Side-chain substitutions in an antibody Fv against an Arthrobacter META domain-containing protein

The target is a META domain-containing protein from Arthrobacter: MRTRFTFLALALLLGAAACAADPGGSGSPASPDDSGSGGPSPSSSAAGSAAGTWGNPENTREPSLELHEDGRLTGTDGCNRLMGQWALEEGKVIFKEVAMTMMACPDVDQWLASAVSAVPAADTLLVYDGAGNEIGTLTR

The starting Fv, numbered sequentially along each chain, is: VH: QVQLQQSGPGLVKPSQTLSLTCAISGDSVTSSNVAWNWIRQSPSRGLEWLGRIFGNGKAPNDYALSVKSRITINPDTSKNQFSLQLNSVTPEDTAVYYCARQLFQGYMAIDIWGQGTLVTVSS VL: DIQMTQSPSSLSASVGDRVTITCRASQTIYKELAWYQQKPGKAPKLLIYAASTLQSGVPSRFSGSGSGTDFTLTISSLQPEDFATYYCQQDRYLSTFGQGTKVEIK

Here is the predicted structure of the unmutated complex.
């Protein structure tokens, strides 16, 4: 019985390079009060700085998210308001207890409504559904 | 057509719990396109949003940071009402309290207010 | 918290005057701003939402403008029933109100 199946591995390794977090300071080189630190750590890791605005909230017909530092999320899928919680788990943003309003917008691609998780990069948030498919991206 | 009727005591002693109820007619507390808010007003603080619950029940409640440790807002689907509980009150909690409907249509808008209930916190 | 600052705190005006009230957010709220009118002993009444959208049943002499941090409510020709206190409100995150602007008869 032949059971050897070779699946082509999808290379999803293009995540943000910097996983190192700076202690308490901004992700920048030494300021006047931080001179003489050890060698510079990689700063501004997208995994360590997932909080903030993703997408453009000025355009209410396009998706956007606000990942608040207190673990709440707000946003829109271009039609309905999203609200819920998020957490950073093993370098991934996990969306939790997400609810949305119930308007019909037949001319809007509401892909963000299916979001379960995301992988942050410096300027890009790659968003995934419950099956692990990439369903879209948001930029900042 | 949608109306909000408030009820609850107008006098509460310090350290006790302030409890108010808002009865809804012409809409449902579980309506998925609305949120139900409590807002208060005093001469010293003006209008102060306290918190809200969402009709669809899936979103977590939102509470203002200033009262987050003391506030609870609950629906009562059997009576078509929602309530405010504010624990450990002080005279600083003296205000007119409003319940209010927030309708979602792209942007959120608080379009219907109750009549207000003056609550005095005093010994 | 996002702080909302209204200006002026009060003003005196005559019937027929153009009245302008400003509201400034401590950080961008995009267009997530509403304006309310309140008369003594009454609950606030919604005038404008989404910075510039007039609520149904509100007279067209009321208008709103702005985006980001700076917003304006305008009453193009003040009427006797417009003497009231006006409030702005942000609902970008953890809603907050401005301190109010009292419009009084001159």

All structures and binding effects described here are computed predictions, not measurements.

The first trial is heavy-chain K58F, in CDR-H2. Its predicted outcome is a loss against the starting design, which remains the template, the best design so far. Lys58 packs on target Ala99, whereas the phenylalanine variant cannot be placed reliably on the target. A broad, rigid ring may fit poorly where a flexible chain lay.

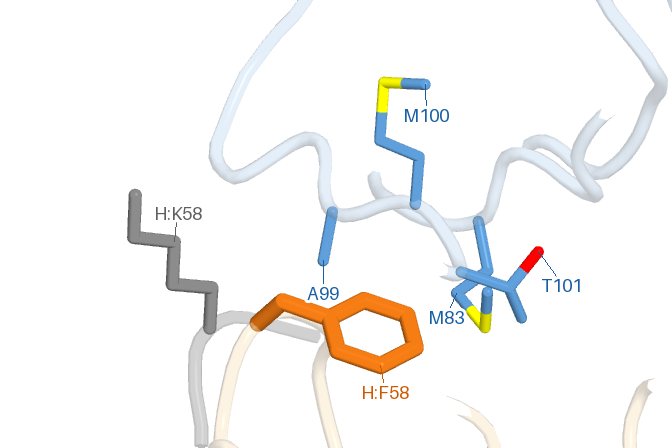
Heavy-chain K58F overlaid on the earlier pose by target Met83, Ala99, Met100 and Thr101, with the old side chain gray, the new one orange and target residues blue. Only one of the repeated predictions is pictured each time, with dashes for its possible hydrogen bonds; the text goes by what most predictions agree on, which may be fewer bonds.

Heavy-chain F54E, in the same loop, is a predicted regression from the template. Phe54 rests against target Met83, and with glutamate the binding geometry becomes uncertain. Methionine offers a nonpolar surface, so a carboxylate there would probably give up water without finding a partner.

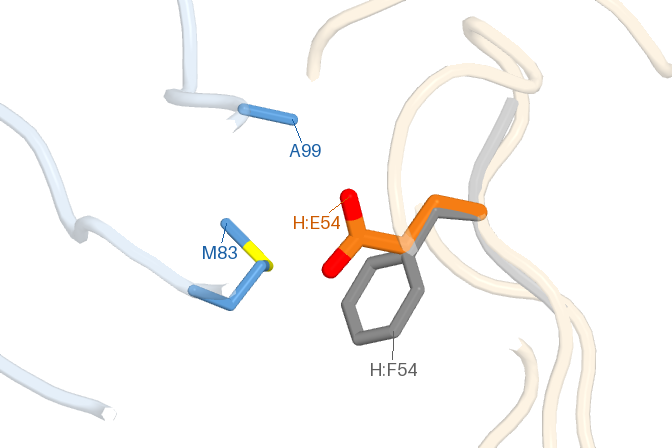
Heavy-chain F54E overlaid on the earlier pose, with target Met83 and Ala99.

With heavy-chain A35F, in CDR-H1, predicted affinity rises. Ala35 has no consistent contact, but phenylalanine reaches target Met83 and Thr101, plausibly filling space that a methyl group leaves empty. The binder also shifts. Heavy-chain Phe54 moves from target Met83 to Met100, heavy-chain Phe104 picks up target Asn80, and heavy-chain Asn56 loses its hydrogen bond to the target Met100 backbone. This variant becomes the template.

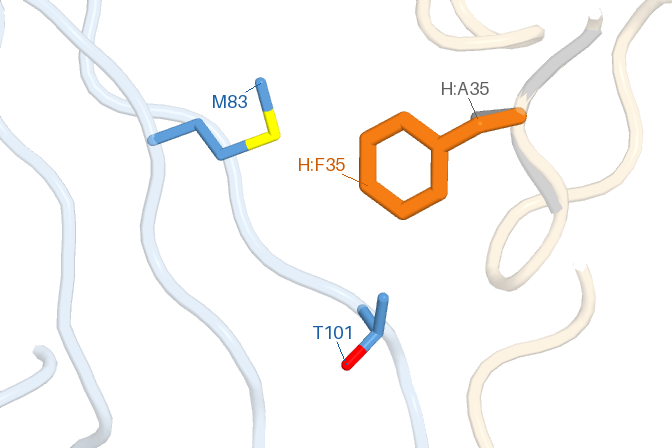
Heavy-chain A35F with target Met83 and Thr101, the old binder overlaid on the new pose.

For light-chain Y30P, in CDR-L1, the prediction is severely impaired binding. Tyr30 lies against target Pro57 and Glu58, and the proline variant has no dependable docking position. Aromatic faces stack well on proline rings, and this substitution removes that opportunity while also restricting the binder's backbone.

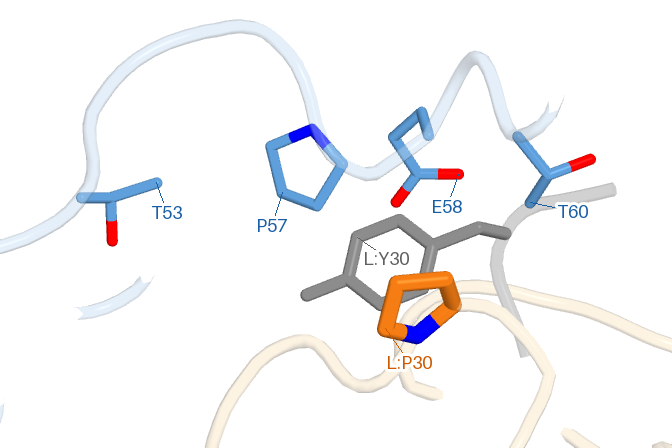
Light-chain Y30P with target Thr53, Pro57, Glu58 and Thr60.

The expected outcome for light-chain Y30D, compared with the template, is a large loss. Tyrosine's packing on target Pro57 and Glu58 again gives way to an unresolved complex. Aspartate is short, and its negative charge could be repelled by Glu58.

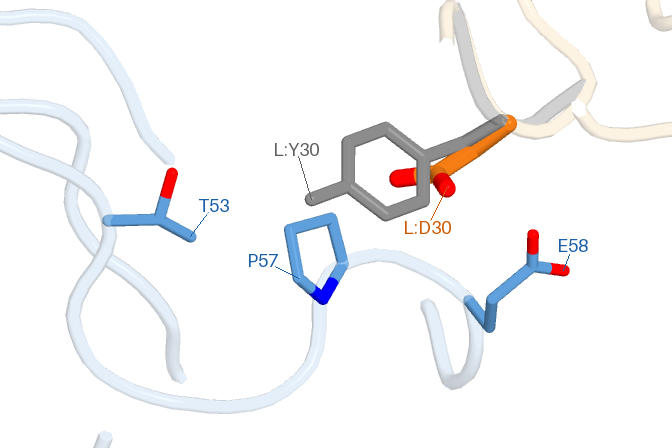
Light-chain Y30D overlaid on the earlier pose, with target Thr53, Pro57 and Glu58.

Light-chain Y30N is a steep predicted regression, also without a trustworthy pose. Asparagine is neutral and leaves the backbone flexible, so neither charge nor rigidity explains all three results. The likelier common cause is the missing aromatic surface against target Pro57 and Glu58. The template keeps Tyr30.

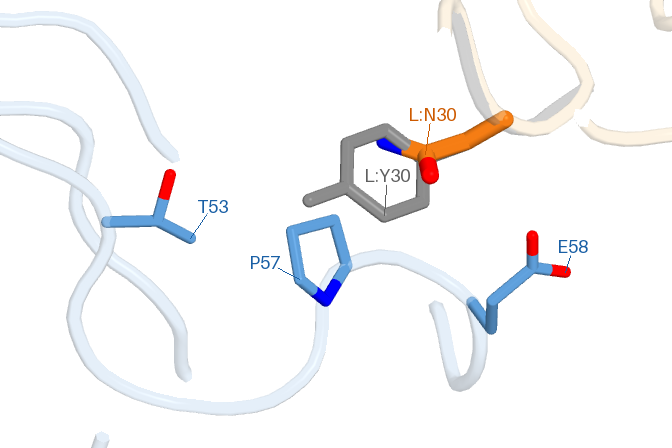
Light-chain Y30N overlaid on the earlier pose, with target Thr53, Pro57 and Glu58.

With heavy-chain P60R, in CDR-H2, computed affinity falls. Pro60 packs on target Gln85, while arginine instead lies against target Glu97 and forms a salt bridge with it. Heavy-chain Ser32 gains a backbone hydrogen bond with target Met102, and light-chain Leu94 meets target Arg72. These additions do not explain the decline, though proline's hold on the loop's shape may be worth more than an ion pair. Pro60 stays.

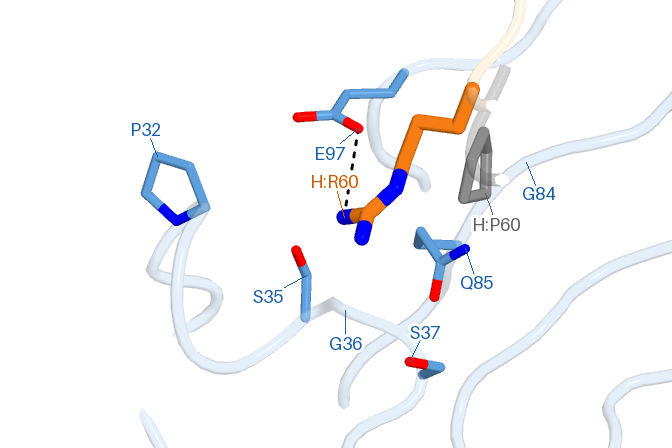
Heavy-chain P60R with target residues including Gly84, Gln85 and Glu97.

Modelling light-chain Y93I, in CDR-L3, gives greatly impaired binding. Tyr93 packs on target His68 and hydrogen-bonds to target Asp70. Isoleucine has neither the flat ring nor the hydroxyl, and the variant finds no convincing placement.

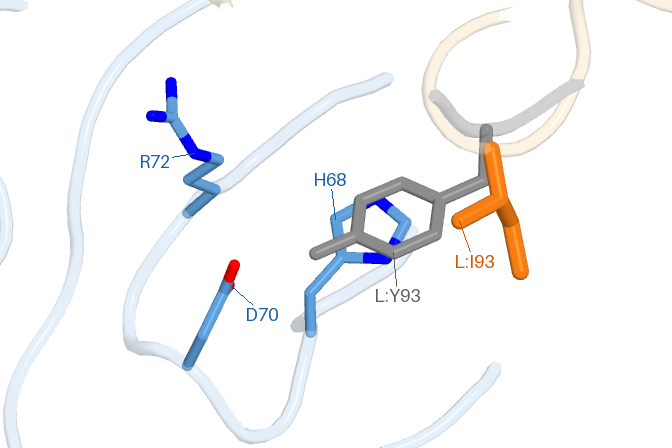
Light-chain Y93I overlaid on the earlier pose, with target His68, Asp70 and Arg72.

Against the template, the predicted outcome for light-chain Y93H is a heavy loss, and the pose is again in doubt. Histidine is aromatic and can donate a hydrogen bond, but it is shorter than tyrosine. Together, the two substitutions suggest that this position must both cover target His68 and reach target Asp70. Tyr93 is retained.

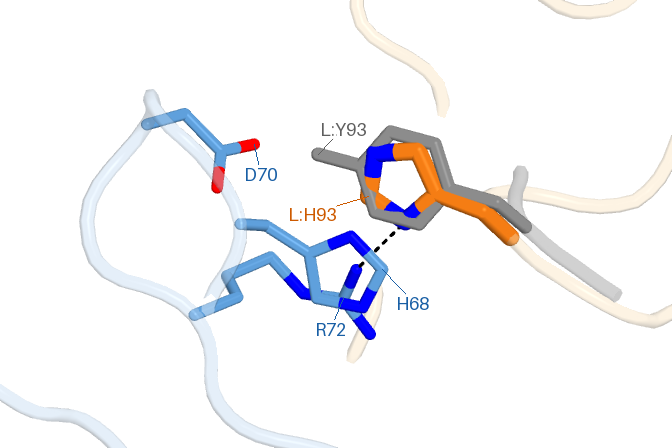
Light-chain Y93H with target His68, Asp70 and Arg72.

Heavy-chain K58I is a large predicted improvement on the template. Lys58 by now only grazes target Glu97 and Ala99, while isoleucine packs on target Arg4. Elsewhere in the heavy chain, Asn33 hydrogen-bonds to the target Met102 backbone, Ala59 meets target Met83, and the Pro60 backbone hydrogen-bonds to target Arg72. Heavy-chain Lys68 also ceases to lie near the like charge of Arg72. Since phenylalanine fared poorly here, albeit on an earlier template, nonpolar character alone seems insufficient. A smaller aliphatic group may let the loop settle better. Ile58 is carried forward.

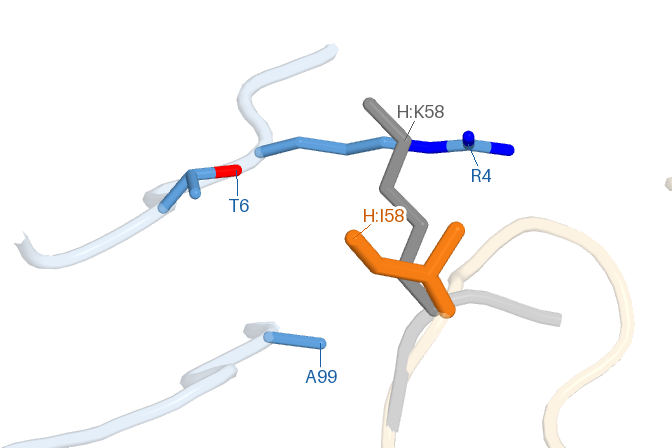
Heavy-chain K58I with target Arg4, Thr6 and Ala99.

With heavy-chain N56F, in CDR-H2, expected affinity rises. Asn56 lies against target Arg2, whereas phenylalanine packs on target Met102, whose flexible, sulfur-containing side chain suits an aromatic ring. Within the heavy chain, Ser32 gains a backbone-to-backbone hydrogen bond with target Met102 as Asn33 loses its bond there. Heavy-chain Phe35 adds target Arg81, Pro60 trades target Gly84 for Glu97, and Ala59 leaves target Met83. The new nonpolar packing probably outweighs the losses, and Phe56 joins the template.

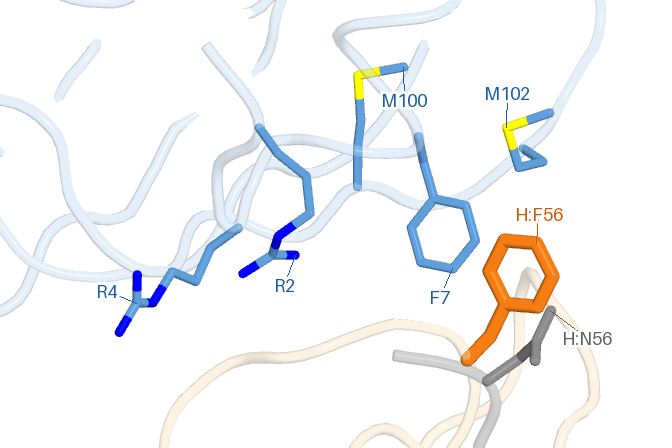
Heavy-chain N56F with target Arg2, Arg4, Phe7, Met100 and Met102.

The modelled result for light-chain R92S, in CDR-L3, is sharply impaired binding. Arg92 packs on target Pro57 and makes a salt bridge with target Glu66. With serine, no arrangement of the complex is credible. Serine lacks both the length and the charge, so this trial cannot say which matters more. The template keeps Arg92.

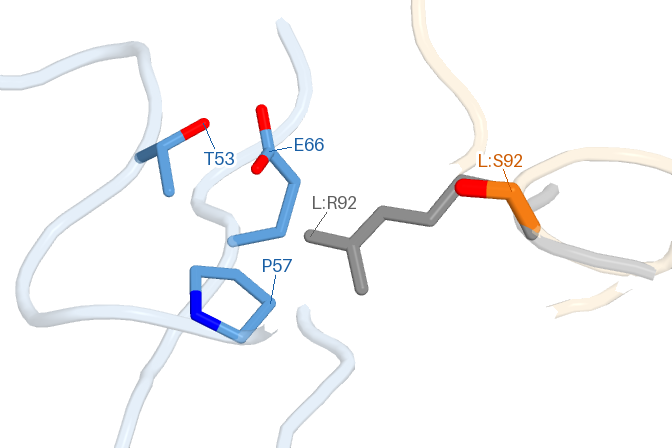
Light-chain R92S overlaid on the earlier pose, with target Thr53, Pro57 and Glu66.

For heavy-chain F54P, the computed outcome relative to the template is a large loss. Phe54 now spans target Met83, Ala99, Met100 and Thr101, and proline holds none of them steadily. The binder shifts, and light-chain Lys31 leaves target Glu58. Heavy-chain Pro60 regains target Gly84 and light-chain Glu32 forms a salt bridge with target Arg81, but these evidently do not compensate. Like the glutamate trial, this points to a need for a broad nonpolar side chain, and Phe54 remains.

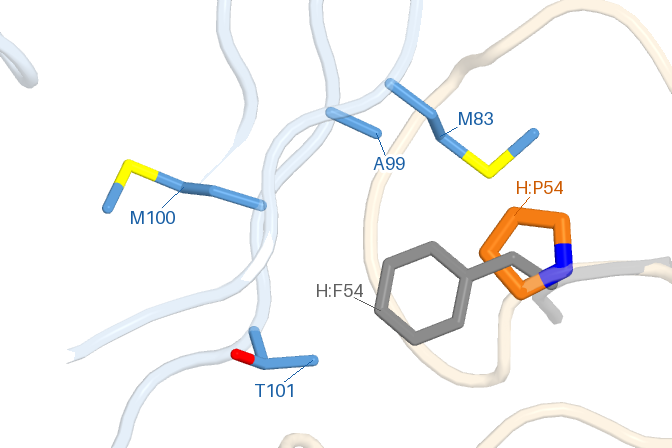
Heavy-chain F54P with target Met83, Ala99, Met100 and Thr101.

Heavy-chain G106W, in CDR-H3, brings essentially no predicted change from the template. Gly106 only brushes target Thr60 and Met103, while tryptophan packs on both and on target Arg61 and Cys105. However, heavy-chain Phe104 loses its own contact with target Met103. The new ring may partly displace existing packing, a reminder that touching more surface need not help. Gly106 is kept.

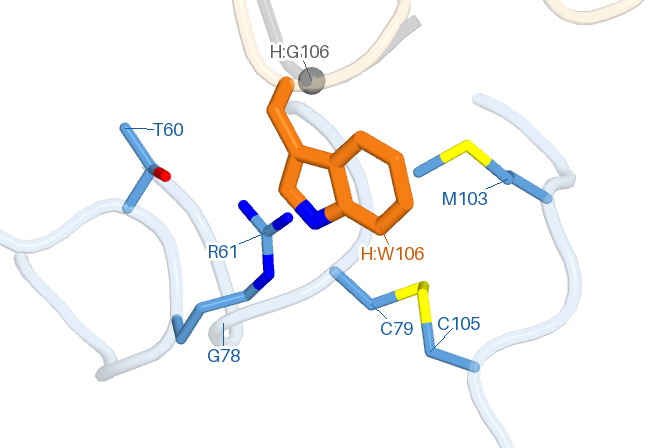
Heavy-chain G106W with target Thr60, Arg61, Gly78, Cys79, Met103 and Cys105.

With heavy-chain Y107F, also in CDR-H3, predicted affinity stays about where it was. Both rings pack on target Thr60, so the hydroxyl appears dispensable here. The template retains Tyr107.

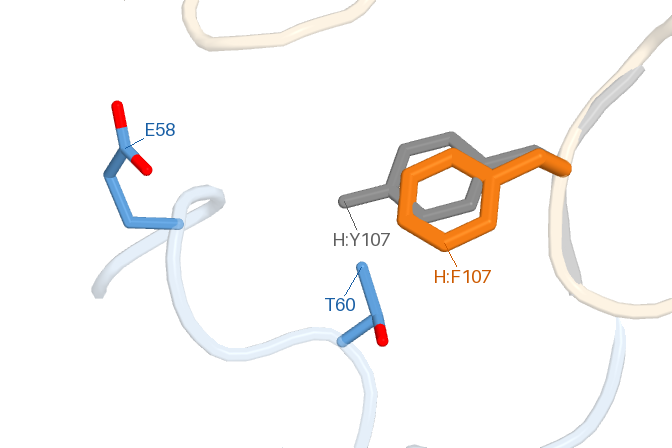
Heavy-chain Y107F with target Glu58 and Thr60.

The prediction for heavy-chain I58L is virtually unaltered binding. In the current template, Ile58 no longer packs on target Arg4 and only skims target Glu97, Val98 and Ala99. Leucine skims Ala99, and heavy-chain Ala59 returns to target Met83. The two isomers seem interchangeable, which suggests that the earlier gain depends little on a specific contact with Arg4. Ile58 stays.

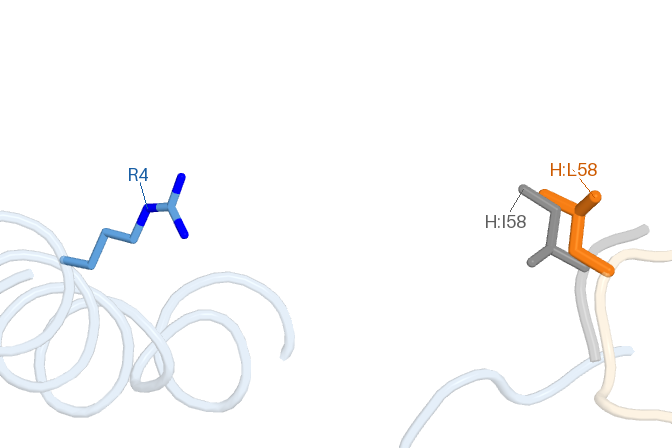
Heavy-chain I58L with target Arg4.

The best design overall carries heavy-chain A35F, N56F and K58I. It has a confidently modelled interface and is predicted to bind far better than the starting Fv.

Its sequence is: VH: QVQLQQSGPGLVKPSQTLSLTCAISGDSVTSSNVFWNWIRQSPSRGLEWLGRIFGFGIAPNDYALSVKSRITINPDTSKNQFSLQLNSVTPEDTAVYYCARQLFQGYMAIDIWGQGTLVTVSS VL: DIQMTQSPSSLSASVGDRVTITCRASQTIYKELAWYQQKPGKAPKLLIYAASTLQSGVPSRFSGSGSGTDFTLTISSLQPEDFATYYCQQDRYLSTFGQGTKVEIK

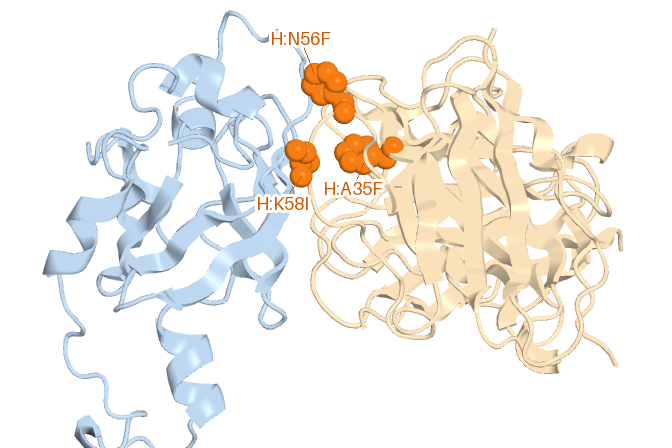
The whole final complex, with the target pale blue, the binder pale orange and the side chains that differ from the start as orange spheres.

Against this target, the predictions favor aromatic side chains over the methionine-rich surface formed by Met83 and Ala99 through Met103. Heavy-chain Phe35, Phe54 and Phe56 cover much of it, and heavy-chain Phe104, which is never varied, extends the packing to target Cys79, Asn80 and Arg81. Nearby, heavy-chain position 58 does best with isoleucine or leucine, and position 60 with proline rather than arginine. In CDR-H3, either tyrosine or phenylalanine serves at 107, and tryptophan at 106 offers no clear advantage.

On the light chain, the predictions favor keeping three long side chains: Tyr30 against target Pro57 and Glu58, Arg92 paired with target Glu66, and Tyr93 across target His68 and Asp70. They argue against shortening any of these, against replacing heavy-chain Phe54 with an acid or proline, and against a bulky ring at heavy-chain position 58.